User: The target is a DUF2325 domain-containing protein from a Polyangiaceae bacterium: MSKIVQRNNGSFLEAGMRIAVIGGHDRSEVALGAVARESGHELEFHPGHVGGRGANEIRRIVARADLVVVVTDVNSHGAVNVARGEARKHHHRVVYTKRFGTHQLERLLMAG

The starting nanobody, numbered sequentially, is: EVQLVESGGGLVQAGGSLRLSCVASGITDDNPGMAWYRQPPGNERDWVATILNDDADYADSVKGRFTVSRDNAKNTLYLQMNSLEPEDTATYYCWDHEEFIWGQGTLVTVSS

Modelled complex:
Amino acid sequence: MSKIVQRNNGSFLEAGMRIAVIGGHDRSEVALGAVARESGHELEFHPGHVGGRGANEIRRIVARADLVVVVTDVNSHGAVNVARGEARKHHHRVVYTKRFGTHQLERLLMAG
Amino acid sequence: EVQLVESGGGLVQAGGSLRLSCVASGITDDNPGMAWYRQPPGNERDWVATILNDDADYADSVKGRFTVSRDNAKNTLYLQMNSLEPEDTATYYCWDHEEFIWGQGTLVTVSS
């Protein structure tokens, strides 16, 4: 079963998901990636800058993700809108939260 | 601690309407995102709708029939369900994006 055909309808989080995090502090990327990998997932981080190639980078990351986390407090309005629009186009699951560090990721991965 | 309690479910004939409520108890303040999911009998939990502040996105199967809204003064998320169909039969759950917690669910049964 391909990822395109199936959207996570079983347990809330499947093993082997690709998680996109749009926004938040750059310094969190390595730690977030490590937590995701320890749980059998992959994580892609984008700091939420839309200038230059940023908007297209966000679109690509979101398009290939299984789960999209949009960090609203450390982000640009443009990045939030780009991520929301791209996720809607692909019917991806989206979480909007004020902050997202390793503690929040651990809680998200345990939900469900 | 924060808890979510859904209410408003029940038995309704096809074509009817119901309004679900999800009340957050405990300490809540500005919460940018929340969602409704549903679990049909014997099936997996499916996404229904997500709200970011005042902006809502809907699953294709419910667009035009369901409306999500919230009243921050009452810490309450609503799901207005119109033109209900038997396929809408499910336990409906609200999900908080800040604490990543689920409510206990409220059962909606739509008879033909």

Expert: All structures and binding effects here are computed estimates that only experiments could confirm.

User: Rate E99N: helps, hurts, or neutral?

Expert: Neutral, by prediction. The binder's E99, in CDR3, forms a salt bridge with target R107 and hydrogen-bonds to it through its own backbone. Asparagine keeps only the backbone bond, so the charge pairing seems dispensable. The starting design remains the baseline.

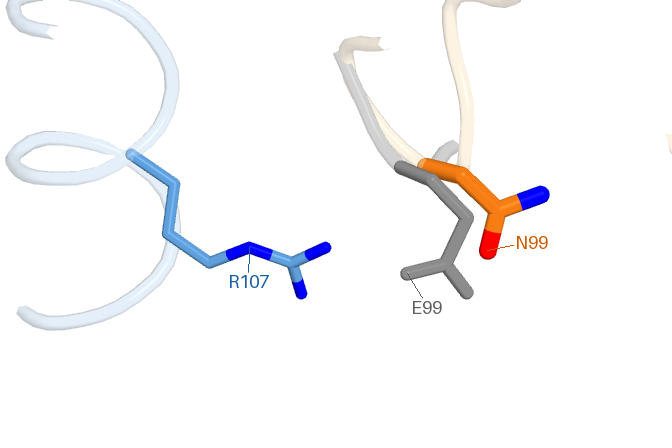
E99N beside target R107, with the old side chain gray, the new one orange and target residues blue. These views use one predicted model apiece and draw its polar contacts as dashes; the text goes by what most predictions agree on, which may be fewer bonds.

User: Good or bad for binding: H97N?

Expert: Predicted to be bad. In CDR3, H97 lies against target strand residues V95 and Y96 and hydrogen-bonds to the Y96 backbone. Asparagine loses both the packing and the bond at Y96, probably because its smaller amide cannot cover the same surface. H97 stays.

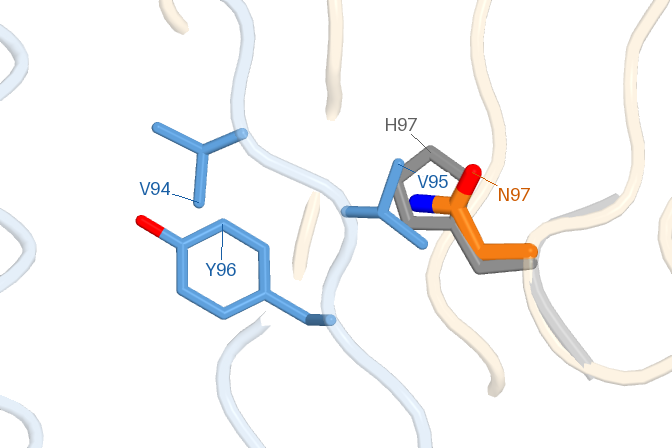
H97N with target V94, V95 and Y96.

User: Would F100L make a stronger or weaker binder?

Expert: Stronger, as modelled. This CDR3 phenylalanine touches target V95 and the target's own F100, plus helix residues Q104, R107 and L108. Leucine keeps just the helix contacts, while binder W95 shifts its packing from target V95 to A111 and H97 gains a bond to the target's V94 backbone. A smaller hydrophobic group may let the loop settle better. F100L joins the baseline.

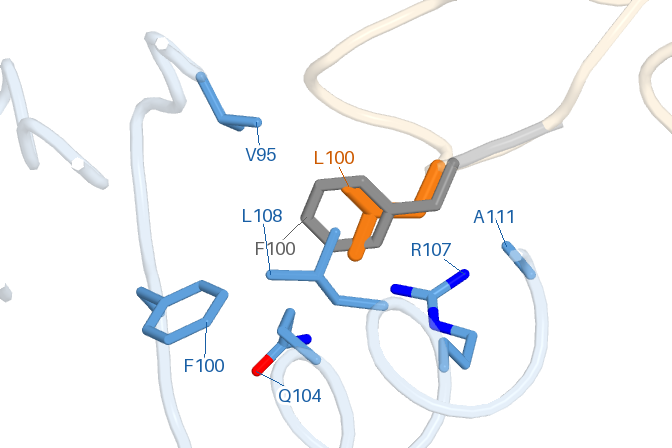
F100L among target V95, F100, Q104, R107, L108 and A111.

User: What's the binding verdict on H97S?

Expert: Very unfavorable, with much weaker binding predicted. Serine retains the contacts with target Y96 but loses the V95 packing and the V94 backbone bond, so it is probably too short. Binder E44 also ends up near the like-charged target E14.

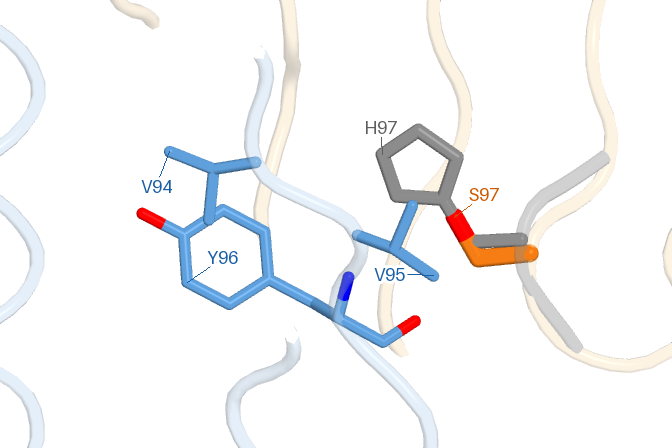
H97S with target V94, V95 and Y96.

User: Is E98Q predicted to improve on the baseline?

Expert: Yes, an improvement. In CDR3, E98 hydrogen-bonds to target T97 and the K98 backbone, packs against K98 and pairs with R99. Glutamine keeps the hydrogen bonds but gives up the packing and salt bridge. Those bonds apparently matter more than charge, though the contacts don't explain the gain. E98Q is carried forward.

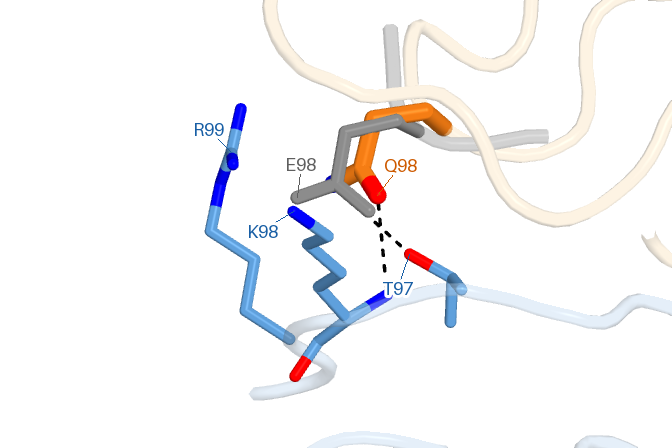
E98Q beside target T97, K98 and R99.

User: On this baseline, does E99N help, hurt, or make no difference?

Expert: It makes no real predicted difference. Here E99 holds target R107 only through a backbone hydrogen bond, which asparagine supplies equally well. E99 stays.

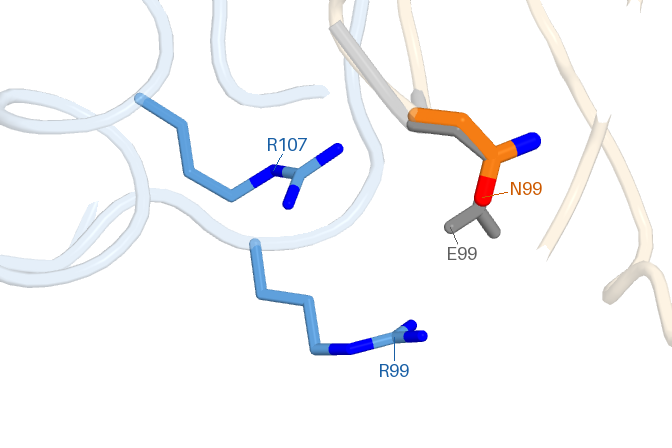
E99N near target R99 and R107.

User: Is E99W good or bad for binding?

Expert: Very bad, according to the prediction. The backbone bond to target R107 survives, but neighboring Q98 loses its bond to target T97. The bulky indole may disturb the loop in a way that asparagine does not.

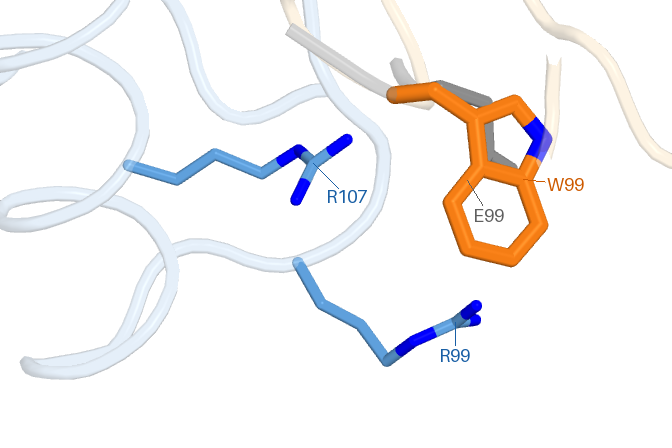
E99W near target R99 and R107.

User: With D57G, would you expect a stronger or weaker binder?

Expert: Much weaker, as computed. D57, in CDR2, forms salt bridges with R84 and R88 on a target helix. Glycine only grazes R88, and the binder shifts position. The carboxylate likely anchors this side of the interface.

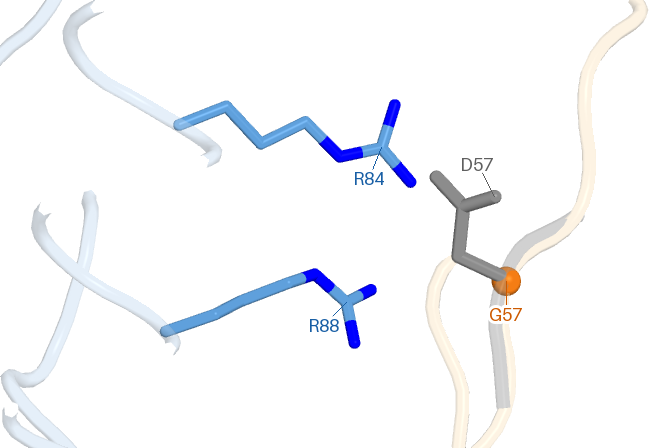
D57G with target R84 and R88, the old binder laid onto the new pose.

User: And the verdict on H97R?

Expert: Strongly unfavorable: the prediction no longer places the binder with any confidence. Long, charged arginine may not fit where histidine meets target V94, V95 and Y96, but there are no reliable new contacts to check.

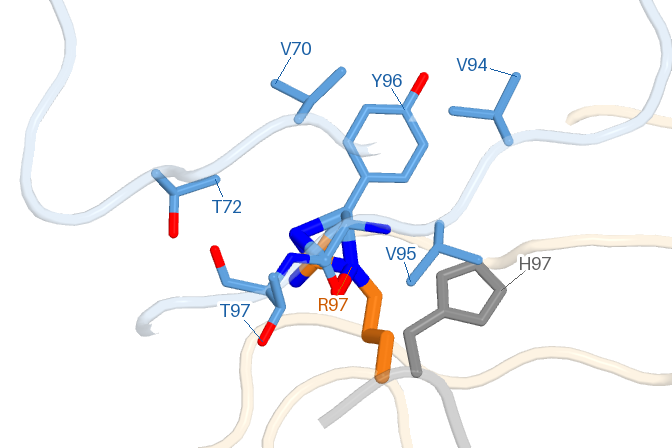
H97R with target V70, T72 and V94 through T97.

User: Does L52I come out ahead of the baseline?

Expert: No, it is a large predicted step backward. Both residues pack against target Y96 from CDR2, but with isoleucine, binder D57 loses its salt bridge to target R84 and H97 its bond to V94. Branching next to the backbone may displace the surrounding residues.

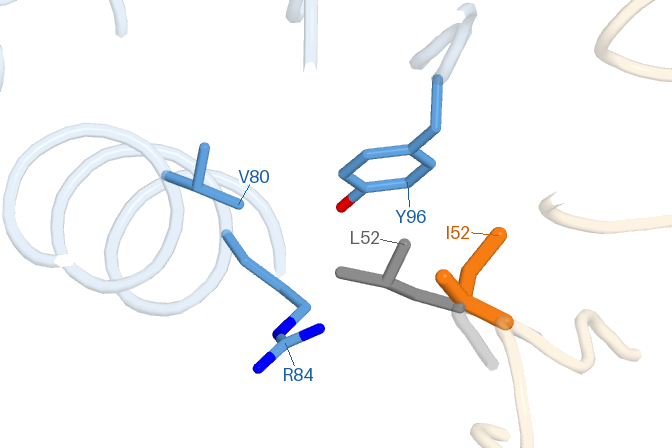
L52I among target V80, R84 and Y96.

User: How would you rate H97M?

Expert: It is predicted to hurt badly, leaving no trustworthy binding arrangement. Methionine is flexible and hydrophobic, and presumably cannot replace a ring that both packs against the target strand and hydrogen-bonds to its backbone.

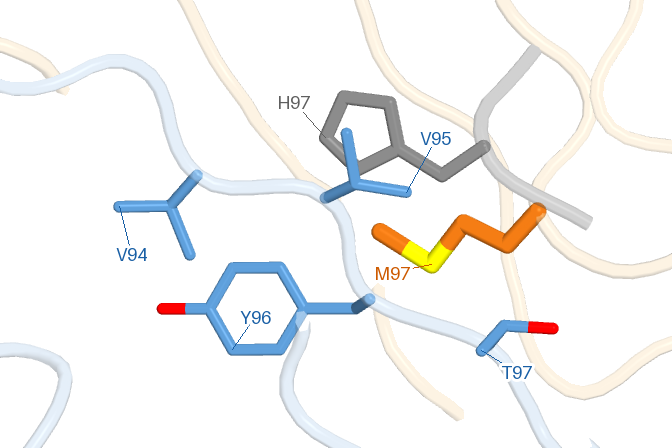
H97M with target V94 through T97.

User: Q98D: good or bad?

Expert: Bad, in the model. Aspartate keeps the bonds to target T97 and the K98 backbone and adds packing on K98, while binder H97 loses its bond to target V94. Both acids trail glutamine here, suggesting that a neutral amide suits the site despite the basic target residues nearby.

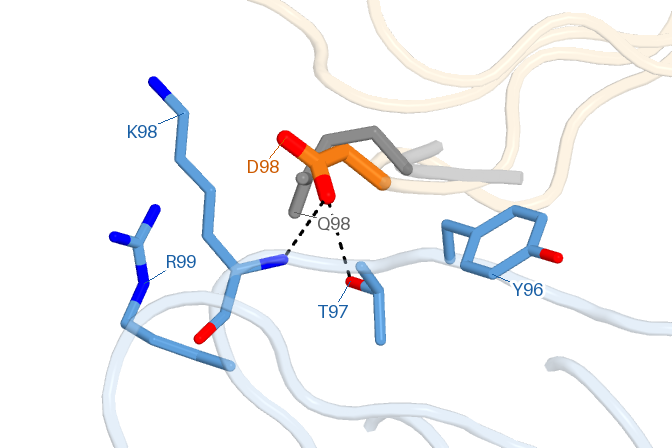
Q98D beside target Y96, T97, K98 and R99.

User: If G33V were made, would binding be stronger or weaker?

Expert: Weaker, by prediction. G33, in CDR1, hardly reaches target Y96. Valine packs against it, but the binder shifts, with P32 leaving target T97 and K98, and T50 leaving Y96. Valine seems too large for the space.

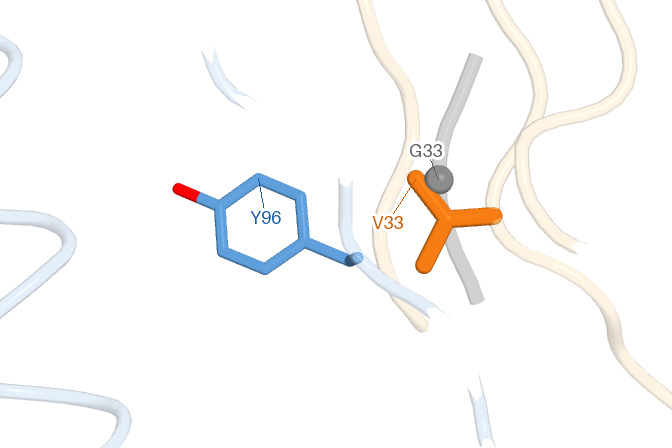
G33V against target Y96.

User: What's the verdict on T50F?

Expert: Unfavorable, with far weaker binding expected. Phenylalanine packs on target Y96 from CDR2 just as threonine does, and binder H97 loses its bond to target V94. Crowding is plausible, but the contacts don't account for so large a drop.

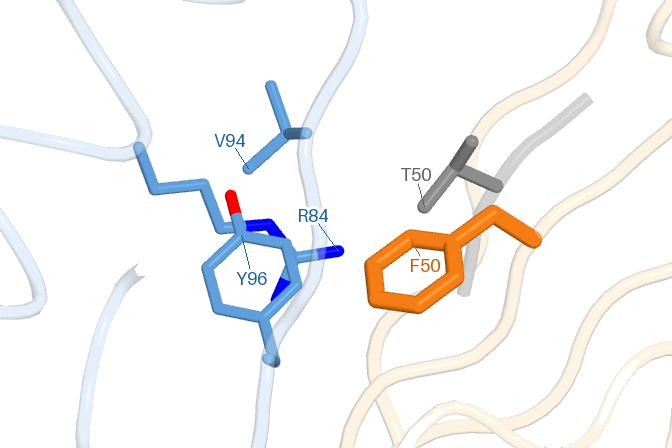
T50F with target R84, V94 and Y96.

User: Is H97N an improvement on the current baseline?

Expert: No, a major step backward in predicted binding. This time asparagine keeps the contacts with target Y96 but loses those with V94 and V95. A salt bridge from binder E99 to target R107 returns without making up for it. Again the amide seems unable to match histidine's coverage.

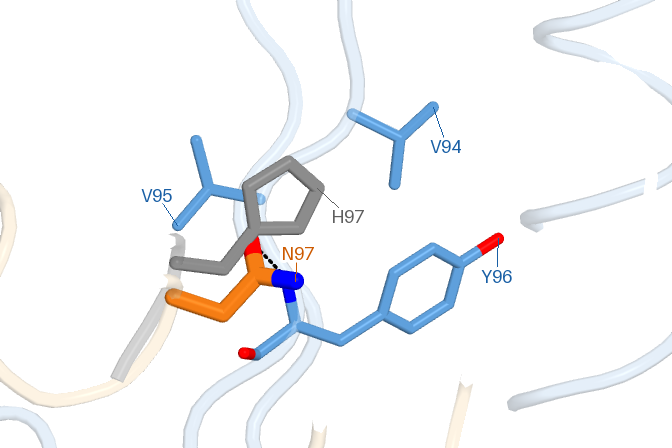
H97N on the updated baseline, with target V94, V95 and Y96.

User: Rate D29W: does it help or hurt?

Expert: Neither; it is computed to be neutral. D29, in CDR1, only brushes target K98, and tryptophan finds no lasting contact. Backbone hydrogen bonds appear from binder D30, G33 and D55 without a net benefit. The position looks peripheral, and D29 stays.

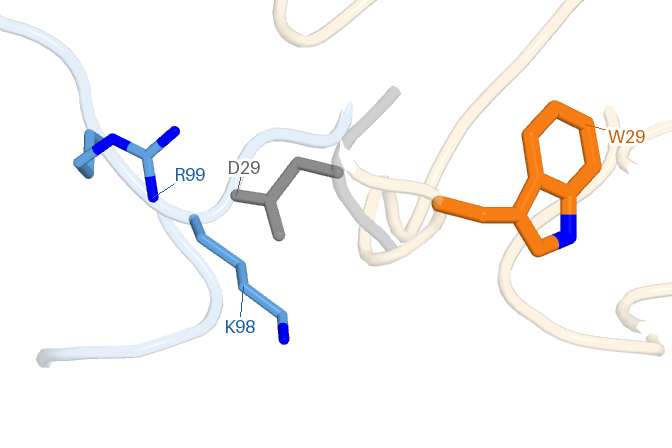
D29W near target K98 and R99.

User: Good or bad for binding: D57Y?

Expert: Predicted to be very bad. Tyrosine packs against target R84 but forfeits the salt bridges to R84 and R88, and the binder moves. As with glycine, the missing negative charge is the likely cause.

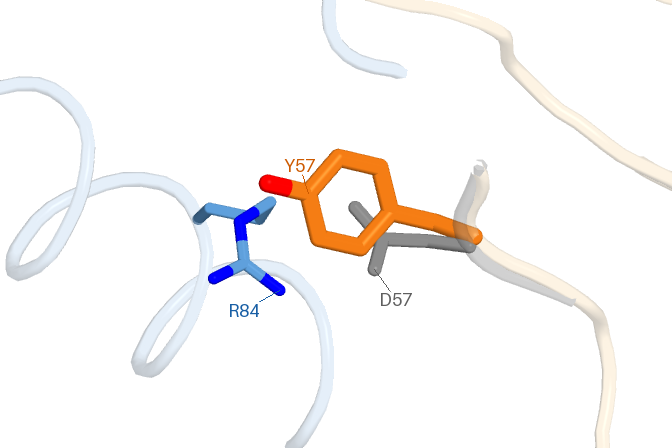
D57Y with target R84, the old binder laid onto the new pose.

User: Would G33A give a stronger or weaker binder?

Expert: Stronger, as modelled. Alanine packs against target Y96, which glycine scarcely reaches, without the shift that valine causes. A methyl group appears to be the size that fits. Binder T50 leaves Y96 and H97 loses its bond to target V94, so neither contact looks essential. G33A enters the baseline.

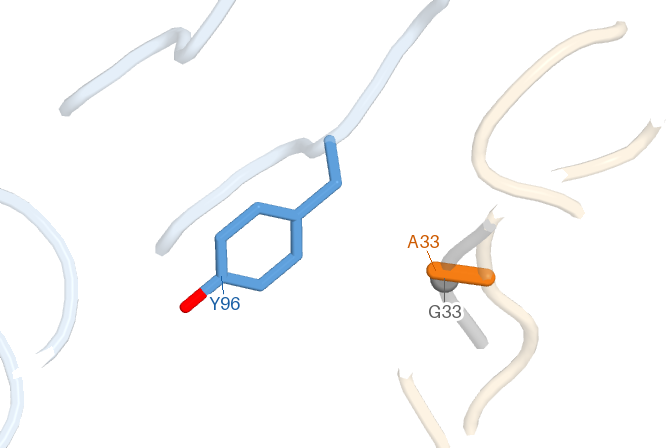
G33A against target Y96.

User: What's the binding verdict on L100I?

Expert: Highly unfavorable, with much weaker binding predicted. Isoleucine still touches target Q104, R107 and L108, but binder framework residue W102 loses its packing and hydrogen bond at target A111. The different branching may change how the end of CDR3 sits on the helix. L100 stays.

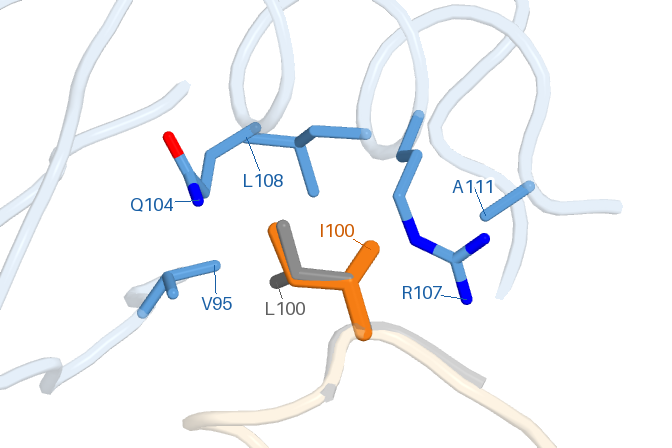
L100I among target V95, Q104, R107, L108 and A111.

User: Which design is best overall, and what does this target want from a binder?

Expert: The best carries G33A+E98Q+F100L. It has a confidently modelled interface and is predicted to bind far better than the start: EVQLVESGGGLVQAGGSLRLSCVASGITDDNPAMAWYRQPPGNERDWVATILNDDADYADSVKGRFTVSRDNAKNTLYLQMNSLEPEDTATYYCWDHQELIWGQGTLVTVSS

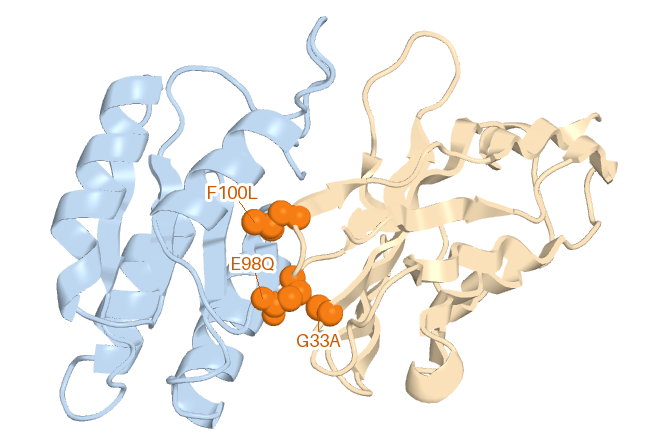
The final complex, with the target pale blue, the binder pale orange and the side chains of G33A+E98Q+F100L as orange spheres.

The predictions favor a close fit along the target strand from V95 to T97. Binder position 97 wants histidine, which combines packing with a bond to the target backbone, and position 98 prefers neutral glutamine to either acid. Around target Y96, they favor a small alanine at binder position 33, leucine at 52, and threonine over phenylalanine at 50.

On the flanking helices, they favor aspartate at binder position 57, facing target R84, and leucine at 100, against target Q104, R107 and L108, with binder W95 and W102 reaching target A111. Binder position 29 appears tolerant, and 99 needs no charge.

The changes to avoid, by these predictions, are replacing the binder's H97, removing its charge at 57, adding too much bulk at 33, 50 or 99, and swapping leucine for isoleucine at 52 or 100.